The target is a KH domain-containing protein from Nitrospira, and the sequence used here may be just one domain of it. The site is a surface where strands, helices and loops meet, mixing hydrophobic side chains with charged ones. The binder is a nanobody, numbered sequentially along its chain rather than by an antibody scheme.

Target sequence: MEKIGDFVLGRVVKALPDRDSYLILVNGTQPFAVLPKQYADRPYRVKDTISAAVYRLGEMYPVLSQRCPHYIRRISESILRPVLADGEVRIRRVATGLRSPFVKIAVESEEGVDPVRLCVPYGQSYASYTRLLVSFVRYSTDLGRFIRNALAPAPVDRIRRIDVFREEQMARVLVPAECKGYFLGKGGMNVALASKLTSMAIELGTEP

Starting nanobody: EVQLVESGGGLVQAGGSLRLSCVASGINIGKNLMAWYRQPPGNERDWVATILLEFTSYADSVKGRFTVSRDNAKNTLYLQMNSLEPEDTATYYCWDPANRIWGQGTLVTVSS

Predicted starting complex, target first:
């Protein structure tokens, strides 16, 4: 039985127009699953082979996603294996906007090593398997530093102050008014992904 | 242009082993989802195995006997077939679903 988080390989059996989805025959166990088009990385045709993760359990079939954190982590573990296998780099967190190609991946390493620099060359490999737009950021146990890192590619050196309120699981990030758009990102996606990545509600404030 | 060339087929006795190769050009086999299919005489092509990165999946009829692998340096996909049965007799094809390209196929005949 497939469970949430399972990585699956499968084949498109048919389109399900009434559900805006694809019916997938899952290889290996041969149960059916459903891949909603909004969670697919591209259009598919019958007989196409796909990879995905189980995102949730539906009434009749498991629901798959190519945009959920479990899927992204499993693909990332393979793509980044050359740097993960040595133990130099670890993937700590993954944040996705379930209907969006944008992904943030928090990585860490032992001291003296820049884990983001080690991962960036592999970013182009994601295009071979997915249409994802991946940003690697450095994980930190210092929550203020982690929040700053997670807001990249916004101009994080322009952040004036970060106030962390651990009990409320929120942070206030003060930026110059002219920079607010960069921190929000398209449709607010940059700040939303940073919030998911850090598990903090990030509120942007401005100064004149 | 993408091209796939299978080799390694032949006549083998039941219980024997055979390794098929599929040499790819025009794609990076290590970064693509790739599959093996087989077509028994007088039948449709049946799925055999799929590989993506290190993830593999097999049809129930070959599970435990067949292993799909690849050598990225040689841009080559392999199918190791052990404990062959007469029912494994088929033309074997490698398949690139992203470009929808089949190889020419290699015939495997398993005799009693």
């Amino acid at each position: 039985m497939e469970k949430i988080g399972d990585f699956v390989l499968g084949r498109v059996v048919k389109a399900l127009p009434d559900r805006d989805s694809y019916l997938i025959l899952v290889n290996g166990t041969q149960p059916f699953a459903v891949l909603p088009k909004q969670y697919a990385d591209r259009p598919y045709r019958v007989k196409d082979t796909i990879s995905a993760a189980v995102y949730r359990l539906g009434e009749m079939y498991p629901v798959l996603s190519q945009r959920c954190p479990h899927y992204i982590r499993r693909i990332s573990e393979s793509i980044l294996r050359p740097v993960l296998a040595d133990g130099e780099v670890r993937i700590r967190r993954v944040a996705t906007g379930l209907r969006s190609p944008f992904v943030k991946i928090a990585v860490e390493s032992e001291e003296g090593v820049d884990p983001v620099r080690l991962c960036v060359p592999y970013g182009q490999s994601y295009a071979s398997y997915t249409r994802l737009l991946v940003s690697f950021v450095r994980y930190s146990t210092d929550l203020g530093r982690f929040i700053r890192n997670a807001l990249a590619p916004a101009p994080v050196d322009r952040i004036r102050r970060i106030d962390v309120f651990r009990e409320e699981q929120m942070a206030r990030v003060l930026v110059p008014a002219e920079c607010k758009g960069y921190f929000l990102g398209k449709g607010g996606m940059n700040v939303a992904l940073a919030s998911k990545l850090t598990s903090m509600a990030i509120e942007l404030g401005t100064e004149p | 242009e993408v091209q796939l060339v299978e080799s390694g087929g032949g006549l083998v006795q039941a219980g024997g082993s055979l390794r098929l190769s599929c040499v790819a050009s025009g794609i990076n086999i290590g970064k693509n989802l790739m599959a093996w299919y087989r077509q028994p005489p007088g039948n449709e092509r049946d799925w055999v195995a799929t590989i993506l990165l290190e993830f593999t999946s097999y049809a129930d009829s070959v599970k435990g006997r067949f292993t799909v692998s690849r050598d990225n340096a040689k841009n080559t996909l392999y199918l190791q077939m052990n404990s062959l049965e007469p029912e494994d007799t088929a033309t074997y094809y490698c398949w690139d679903p992203a470009n929808r390209i089949w190889g020419q196929g290699t015939l495997v005949t398993v005799s009693s």

At the start, CDR1 lies against target Thr49, Ile50, Ser128 and Tyr129. CDR2 covers target Phe7 and Leu9 and reaches the helix bearing Ser78 and Arg81, while CDR3 forms a salt bridge with target Asp48. Each design is compared with the parent sequence, meaning the best one so far. All structures and outcomes here are computed predictions about the interface, not measurements.

## Design 1: two CDR2 positions

With L52F+S57D, computed binding goes up sharply. Binder Leu52 touches target Leu9 and Tyr129, whereas the larger Phe52 spans Phe7, Ser51, Ile75 and Tyr129. Binder Asp57 keeps the serine's contact with target Leu9 and adds a hydrogen bond to Asn27. Either the broader packing or the new bond could be responsible. Both edits enter the parent sequence.

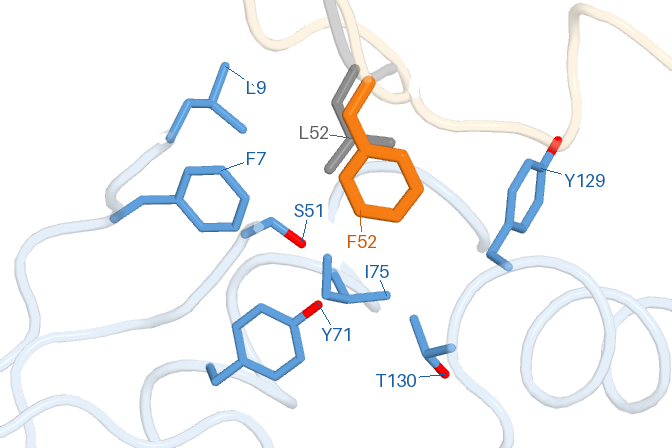
L52F near target Phe7, Ser51, Ile75 and Tyr129, with the old side chain gray, the new one orange and target residues blue. Dashes in these pictures mark polar contacts in a single prediction; the description keeps to bonds found in a majority of the models.

## Design 2: position 55

F55K is predicted to weaken binding greatly. The binder's Phe55, in CDR2, rests on target Phe7 and Arg74, but the lysine variant has no reliable docked arrangement. Losing aromatic packing while bringing a positive charge near an arginine is a plausible cause. The edit is dropped.

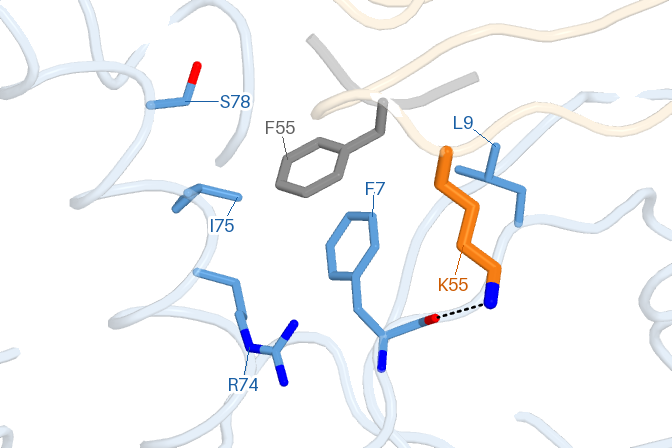
F55K with target Phe7, Leu9 and Arg74.

## Design 3: CDR2 and CDR3

F55H+R100Q ranks far lower, and its placement on the target is uncertain. Histidine is a more polar ring than phenylalanine for facing target Phe7. Glutamine cannot reproduce binder Arg100's salt bridge to target Asp48, though it removes a like charge near target Arg45. The two effects cannot be separated, and neither edit stays.

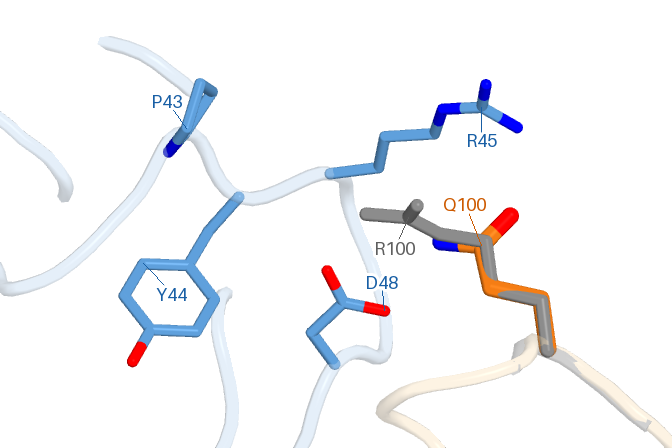
R100Q, laid onto the earlier design's pose, with target Arg45 and Asp48.

## Design 4: CDR1 and CDR2

G30L+K31Y+F52E+Y58H underperforms badly in silico, yielding no dependable complex. In the parent sequence, Gly30 grazes target Tyr129, Lys31 lies on Ser128 and Tyr129, and the Tyr58 backbone bonds to Asn27. Placing glutamate in the largely hydrophobic surroundings of binder Phe52 is one suspect among several. All are discarded.

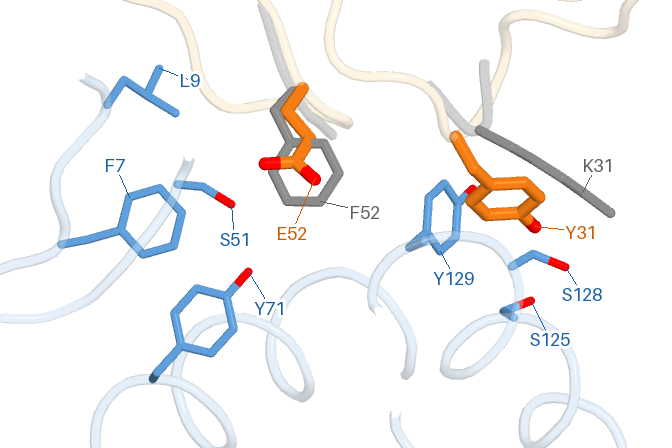
F52E and K31Y with target Phe7, Ser128 and Tyr129.

## Design 5: positions 52 and 95

Computed binding goes down steeply with F52V+W95K, and no convincing pose emerges. Valine has less reach than the binder's Phe52. In CDR3, Trp95 only brushes target Lys47, Asp48 and Thr49, but its ring may support the nanobody's own structure. The parent sequence is kept.

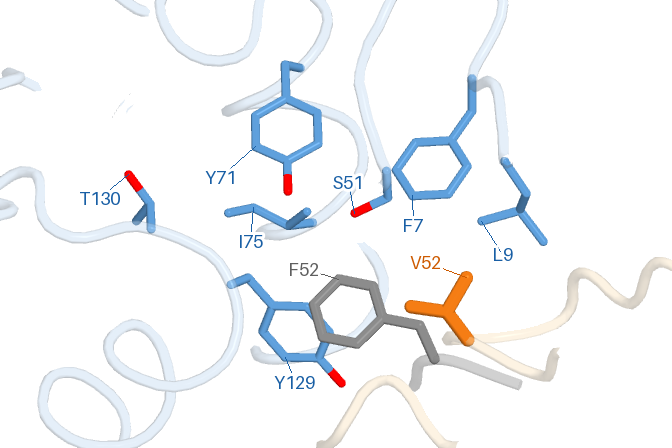
F52V with target Phe7, Ile75 and Tyr129.

## Design 6: both loops at once

K31W+L33N+L53I+E54L is predicted to weaken binding severely, with no trustworthy placement. Binder Leu33, which sits on target Thr49 and Ile50, becomes polar. Binder Glu54 loses the carboxylate that bonds to target Ser78 and Arg81. Side chains 31 and 53, both against target Tyr129, also change shape, so blame cannot be assigned. None is retained.

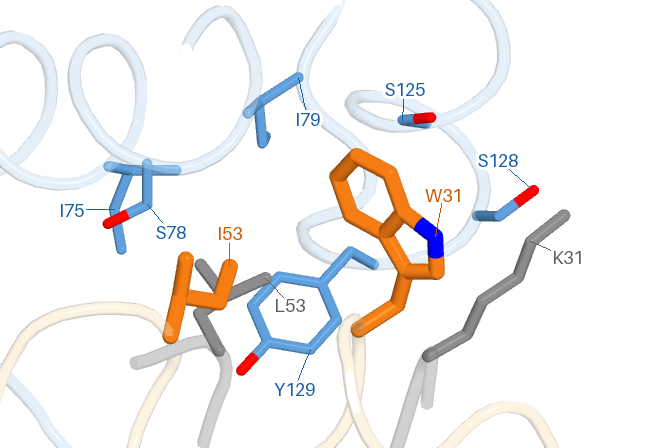
L53I and K31W with target Ile75, Ser78, Ser128 and Tyr129.

## Design 7: position 57

D57E leaves computed binding about the same. The longer acid still touches target Leu9 and Asn27, but the hydrogen bonds to Asn27 from binder residues 57 and 58 disappear. Binder Phe52 and Phe55 gain contact with target Leu9, which may compensate. Aspartate stays.

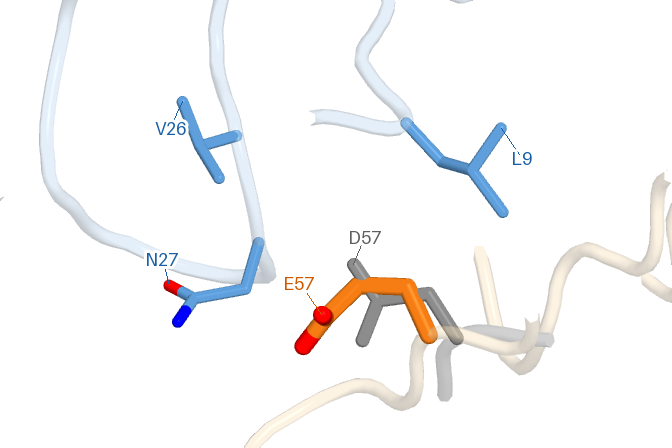
D57E with target Leu9 and Asn27.

## Design 8: position 30 and CDR2

G30L+L53P+F55I+Y58F ranks much lower, without a credible bound structure. Proline replaces the binder leucine that meets target Ile75, Ser78 and Tyr129, and it also constrains the backbone. Isoleucine removes the ring facing target Phe7. Either could matter, as could the edits at binder positions 30 and 58. The set is rejected.

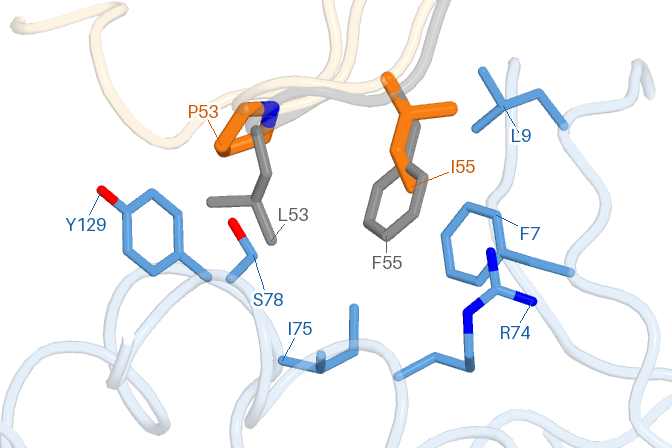
F55I and L53P, laid onto the earlier design's pose, with target Phe7, Ile75 and Tyr129.

## Design 9: position 53

L53I underperforms in silico. Binder Leu53 reaches target Ile75, Ser78 and Tyr129, while isoleucine keeps only Tyr129. New contacts from binder Phe55 to target Ser78 and binder Pro97 to target Asp48 do not offset this. The two side chains are isomers, which suggests that the branching point matters. Leucine remains.

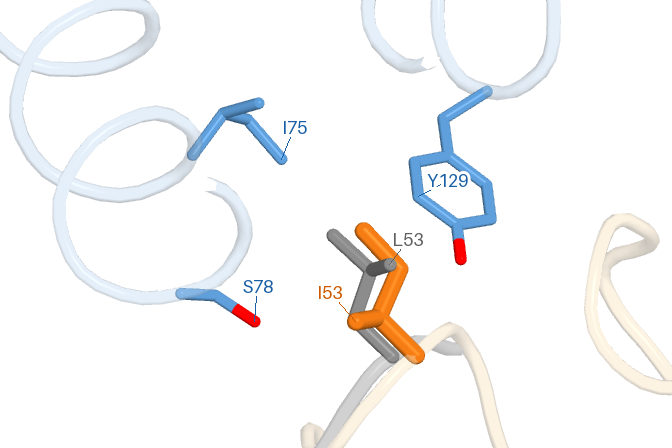
L53I with target Ile75, Ser78 and Tyr129.

## Design 10: position 98

A98M is predicted to strengthen binding. In CDR3, alanine skims target Arg42, and methionine lightly touches both Arg42 and Arg131. Elsewhere, binder Asn32 settles on target Tyr129 and binder Phe52 on target Leu9, so the benefit may be indirect. Met98 joins the parent sequence.

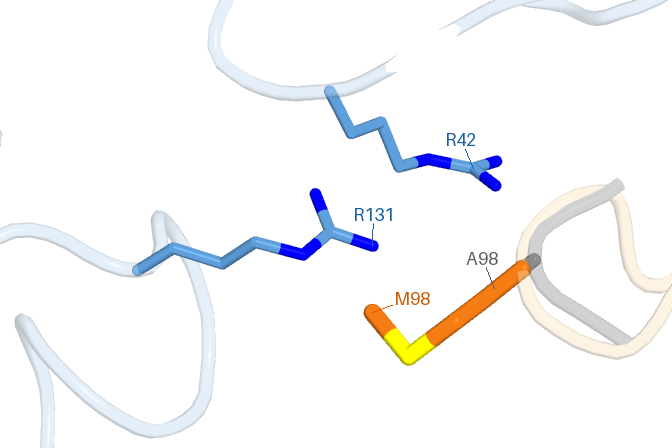
A98M with target Arg42 and Arg131.

## Design 11: position 29

With I29V, computed binding goes down sharply. Neither side chain makes a lasting target contact. However, binder Asn32 leaves target Tyr129, and binder Tyr58 loses its backbone bond to target Asn27. Ile29 may hold CDR1 in shape, though the contacts hardly explain so large a drop. Isoleucine is kept.

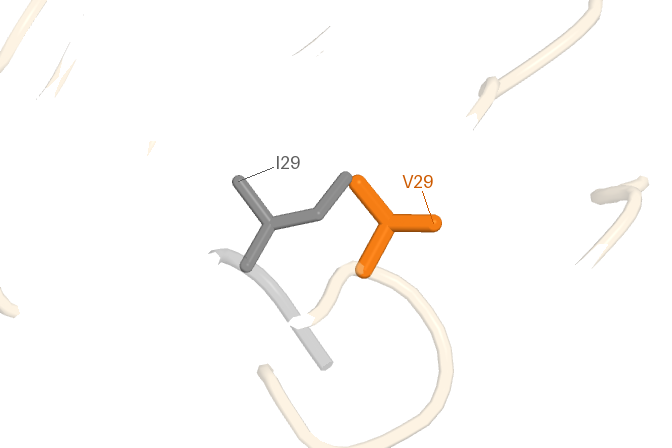
I29V, with no target residue close enough to be drawn.

## Design 12: positions 30 and 98

G30S+M98R ranks lower. Binder Ser30 gains a backbone hydrogen bond to target Tyr129, and binder Arg98 bonds to the target's Ser128 backbone. But the arginine sits near the like charges of target Arg42 and Arg131, and binder Asn32 loses its contact with Tyr129. These costs may outweigh the new bonds. Neither edit is adopted.

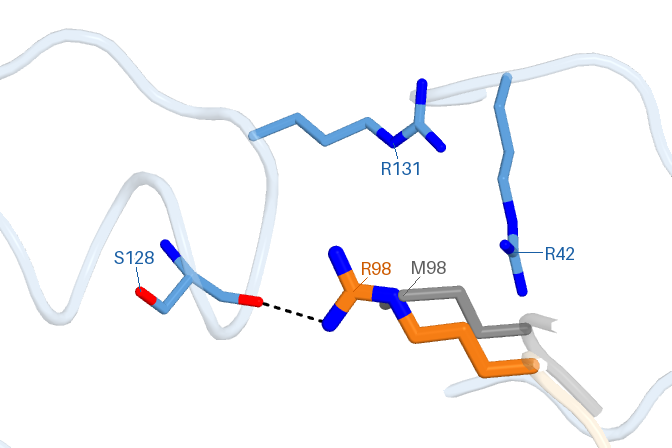
M98R with target Arg42, Ser128 and Arg131.

## Design 13: two CDR3 positions

M98R+N99S is predicted to weaken binding. Here binder Arg98 only grazes target Arg42 and Ser128, and position 99 has no stable contact before or after. The contacts offer little explanation, and the parent sequence stands.

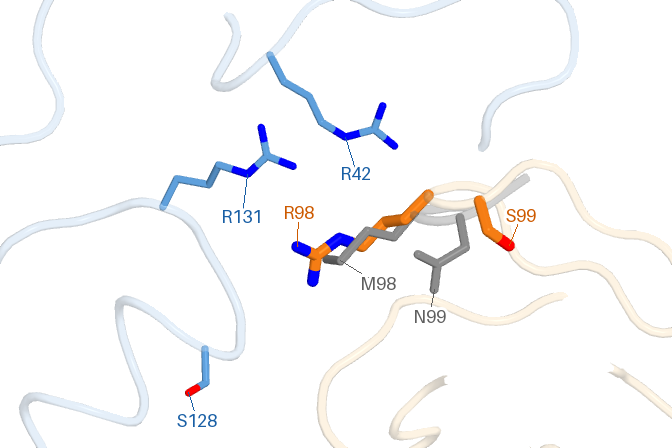
M98R and N99S with target Arg42, Ser128 and Arg131.

## Design 14: along CDR2

T50I+F52M+T56I+D57T underperforms heavily in silico and cannot be placed with confidence. All of these binder positions touch target Leu9, with Thr56 doing so only faintly. Removing a ring, an acid and two hydroxyls may disturb that shared surface, but no single cause is isolated. The edits are abandoned.

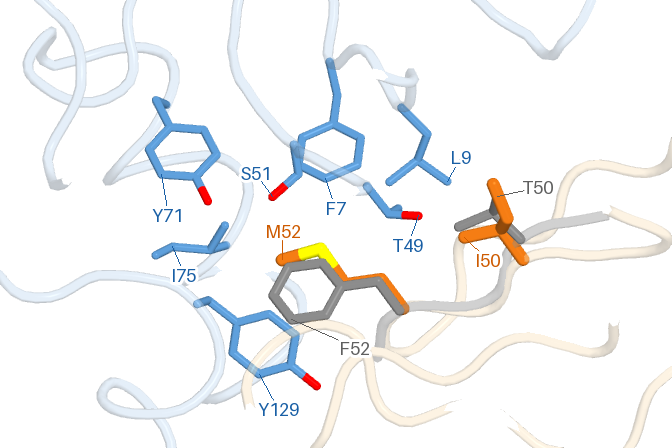
F52M and T50I with target Phe7, Leu9, Thr49 and Tyr129.

## Design 15: position 53 again

L53F ranks far lower. The ring keeps leucine's contacts with target Ser78 and Ile79 but loses Ile75 and Tyr129, while binder Phe55 picks up target Leu9. As with isoleucine, contact with Ile75 vanishes, suggesting that this spot needs a particular shape more than added bulk. Leu53 stays.

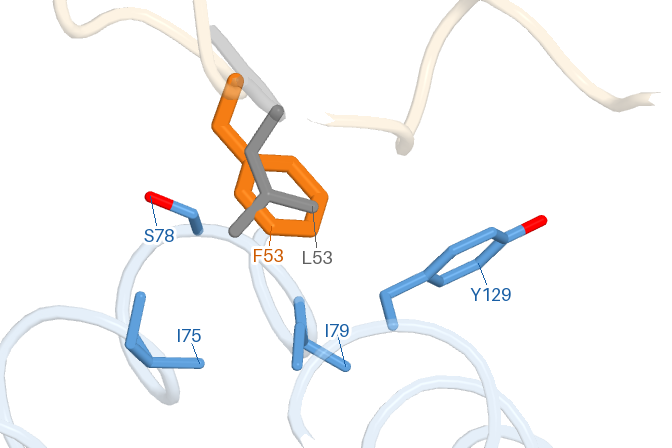
L53F with target Ile75, Ser78, Ile79 and Tyr129.

## Design 16: all three CDRs

N32R+F52A+P97Q+M98R outperforms the parent sequence in silico. Binder Arg32 trades asparagine's packing on target Tyr129 for hydrogen bonds to the side chain and backbone of Ser128. Binder Ala52 retains only Tyr129 of phenylalanine's broad patch. Binder Gln97 gives up proline's backbone bond to target Arg42 and hydrogen bonds to Asp48 and Thr49. Binder Arg98, though near target Arg42 and Arg131, bonds to the Ala127 backbone and lies against Ser128 and Arg131.

The framework also engages target Lys47, through a backbone bond from binder Tyr37 and a salt bridge from binder Glu44. Binder Leu33 gains target Ser51, while binder Lys31 and Trp47 lose target Tyr129 and Asn27, respectively. The polar network plausibly repays the lost packing, but no edit can take sole credit. The whole set is carried forward.

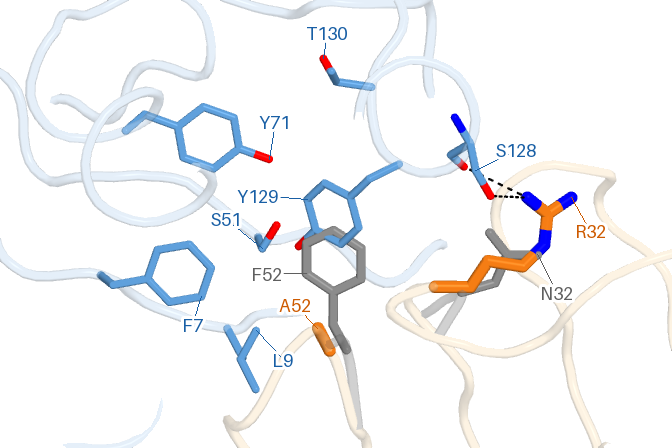
F52A and N32R with target Phe7, Ser128 and Tyr129.

## Design 17: position 98 again

R98Q ranks about level with the parent sequence. Glutamine keeps the bond to the target's Ala127 backbone and the contact with Ser128. It sheds both the nearby like charges and the packing on target Arg131, which may cancel out. A positive charge seems unnecessary here, but Arg98 is retained.

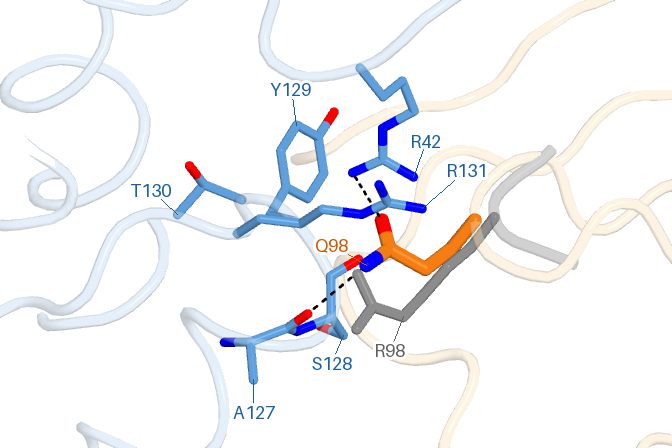
R98Q with target Arg42, Ala127, Ser128 and Arg131.

## What the predictions favor

Design 16 is the best overall. It carries N32R+L52A+S57D+P97Q+A98R relative to the start, ranks far higher, and has a confidently predicted interface.

Final sequence: EVQLVESGGGLVQAGGSLRLSCVASGINIGKRLMAWYRQPPGNERDWVATIALEFTDYADSVKGRFTVSRDNAKNTLYLQMNSLEPEDTATYYCWDQRNRIWGQGTLVTVSS

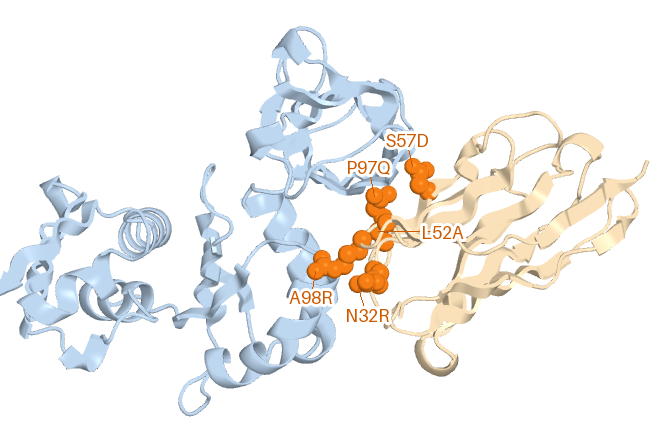
The final complex, with the target pale blue, the binder pale orange and side chains that differ from the start as orange spheres.

The predictions favor a hydrophobic CDR2 center, with Leu53 fitted against target Ile75, Ser78 and Tyr129, and Phe55 on target Phe7. Binder position 52 accepts phenylalanine or alanine, depending on the accompanying edits. Binder Leu33 covers target Thr49 through Ser51.

Around this center, the best model uses polar partners. Binder Glu54 meets target Ser78 and Arg81, an acid at binder position 57 faces target Asn27 and Arg11, and binder Arg100 pairs with target Asp48. Binder Arg32, Gln97 and either arginine or glutamine at 98 donate hydrogen bonds to target Ser128, Asp48 and Thr49, and the Ala127 backbone, respectively. Most of these roles are not tested individually.

The clearest things to avoid in the binder are lysine at 55, isoleucine or phenylalanine at 53, and shortening Ile29, which matters in the predictions despite making no steady contact with the target.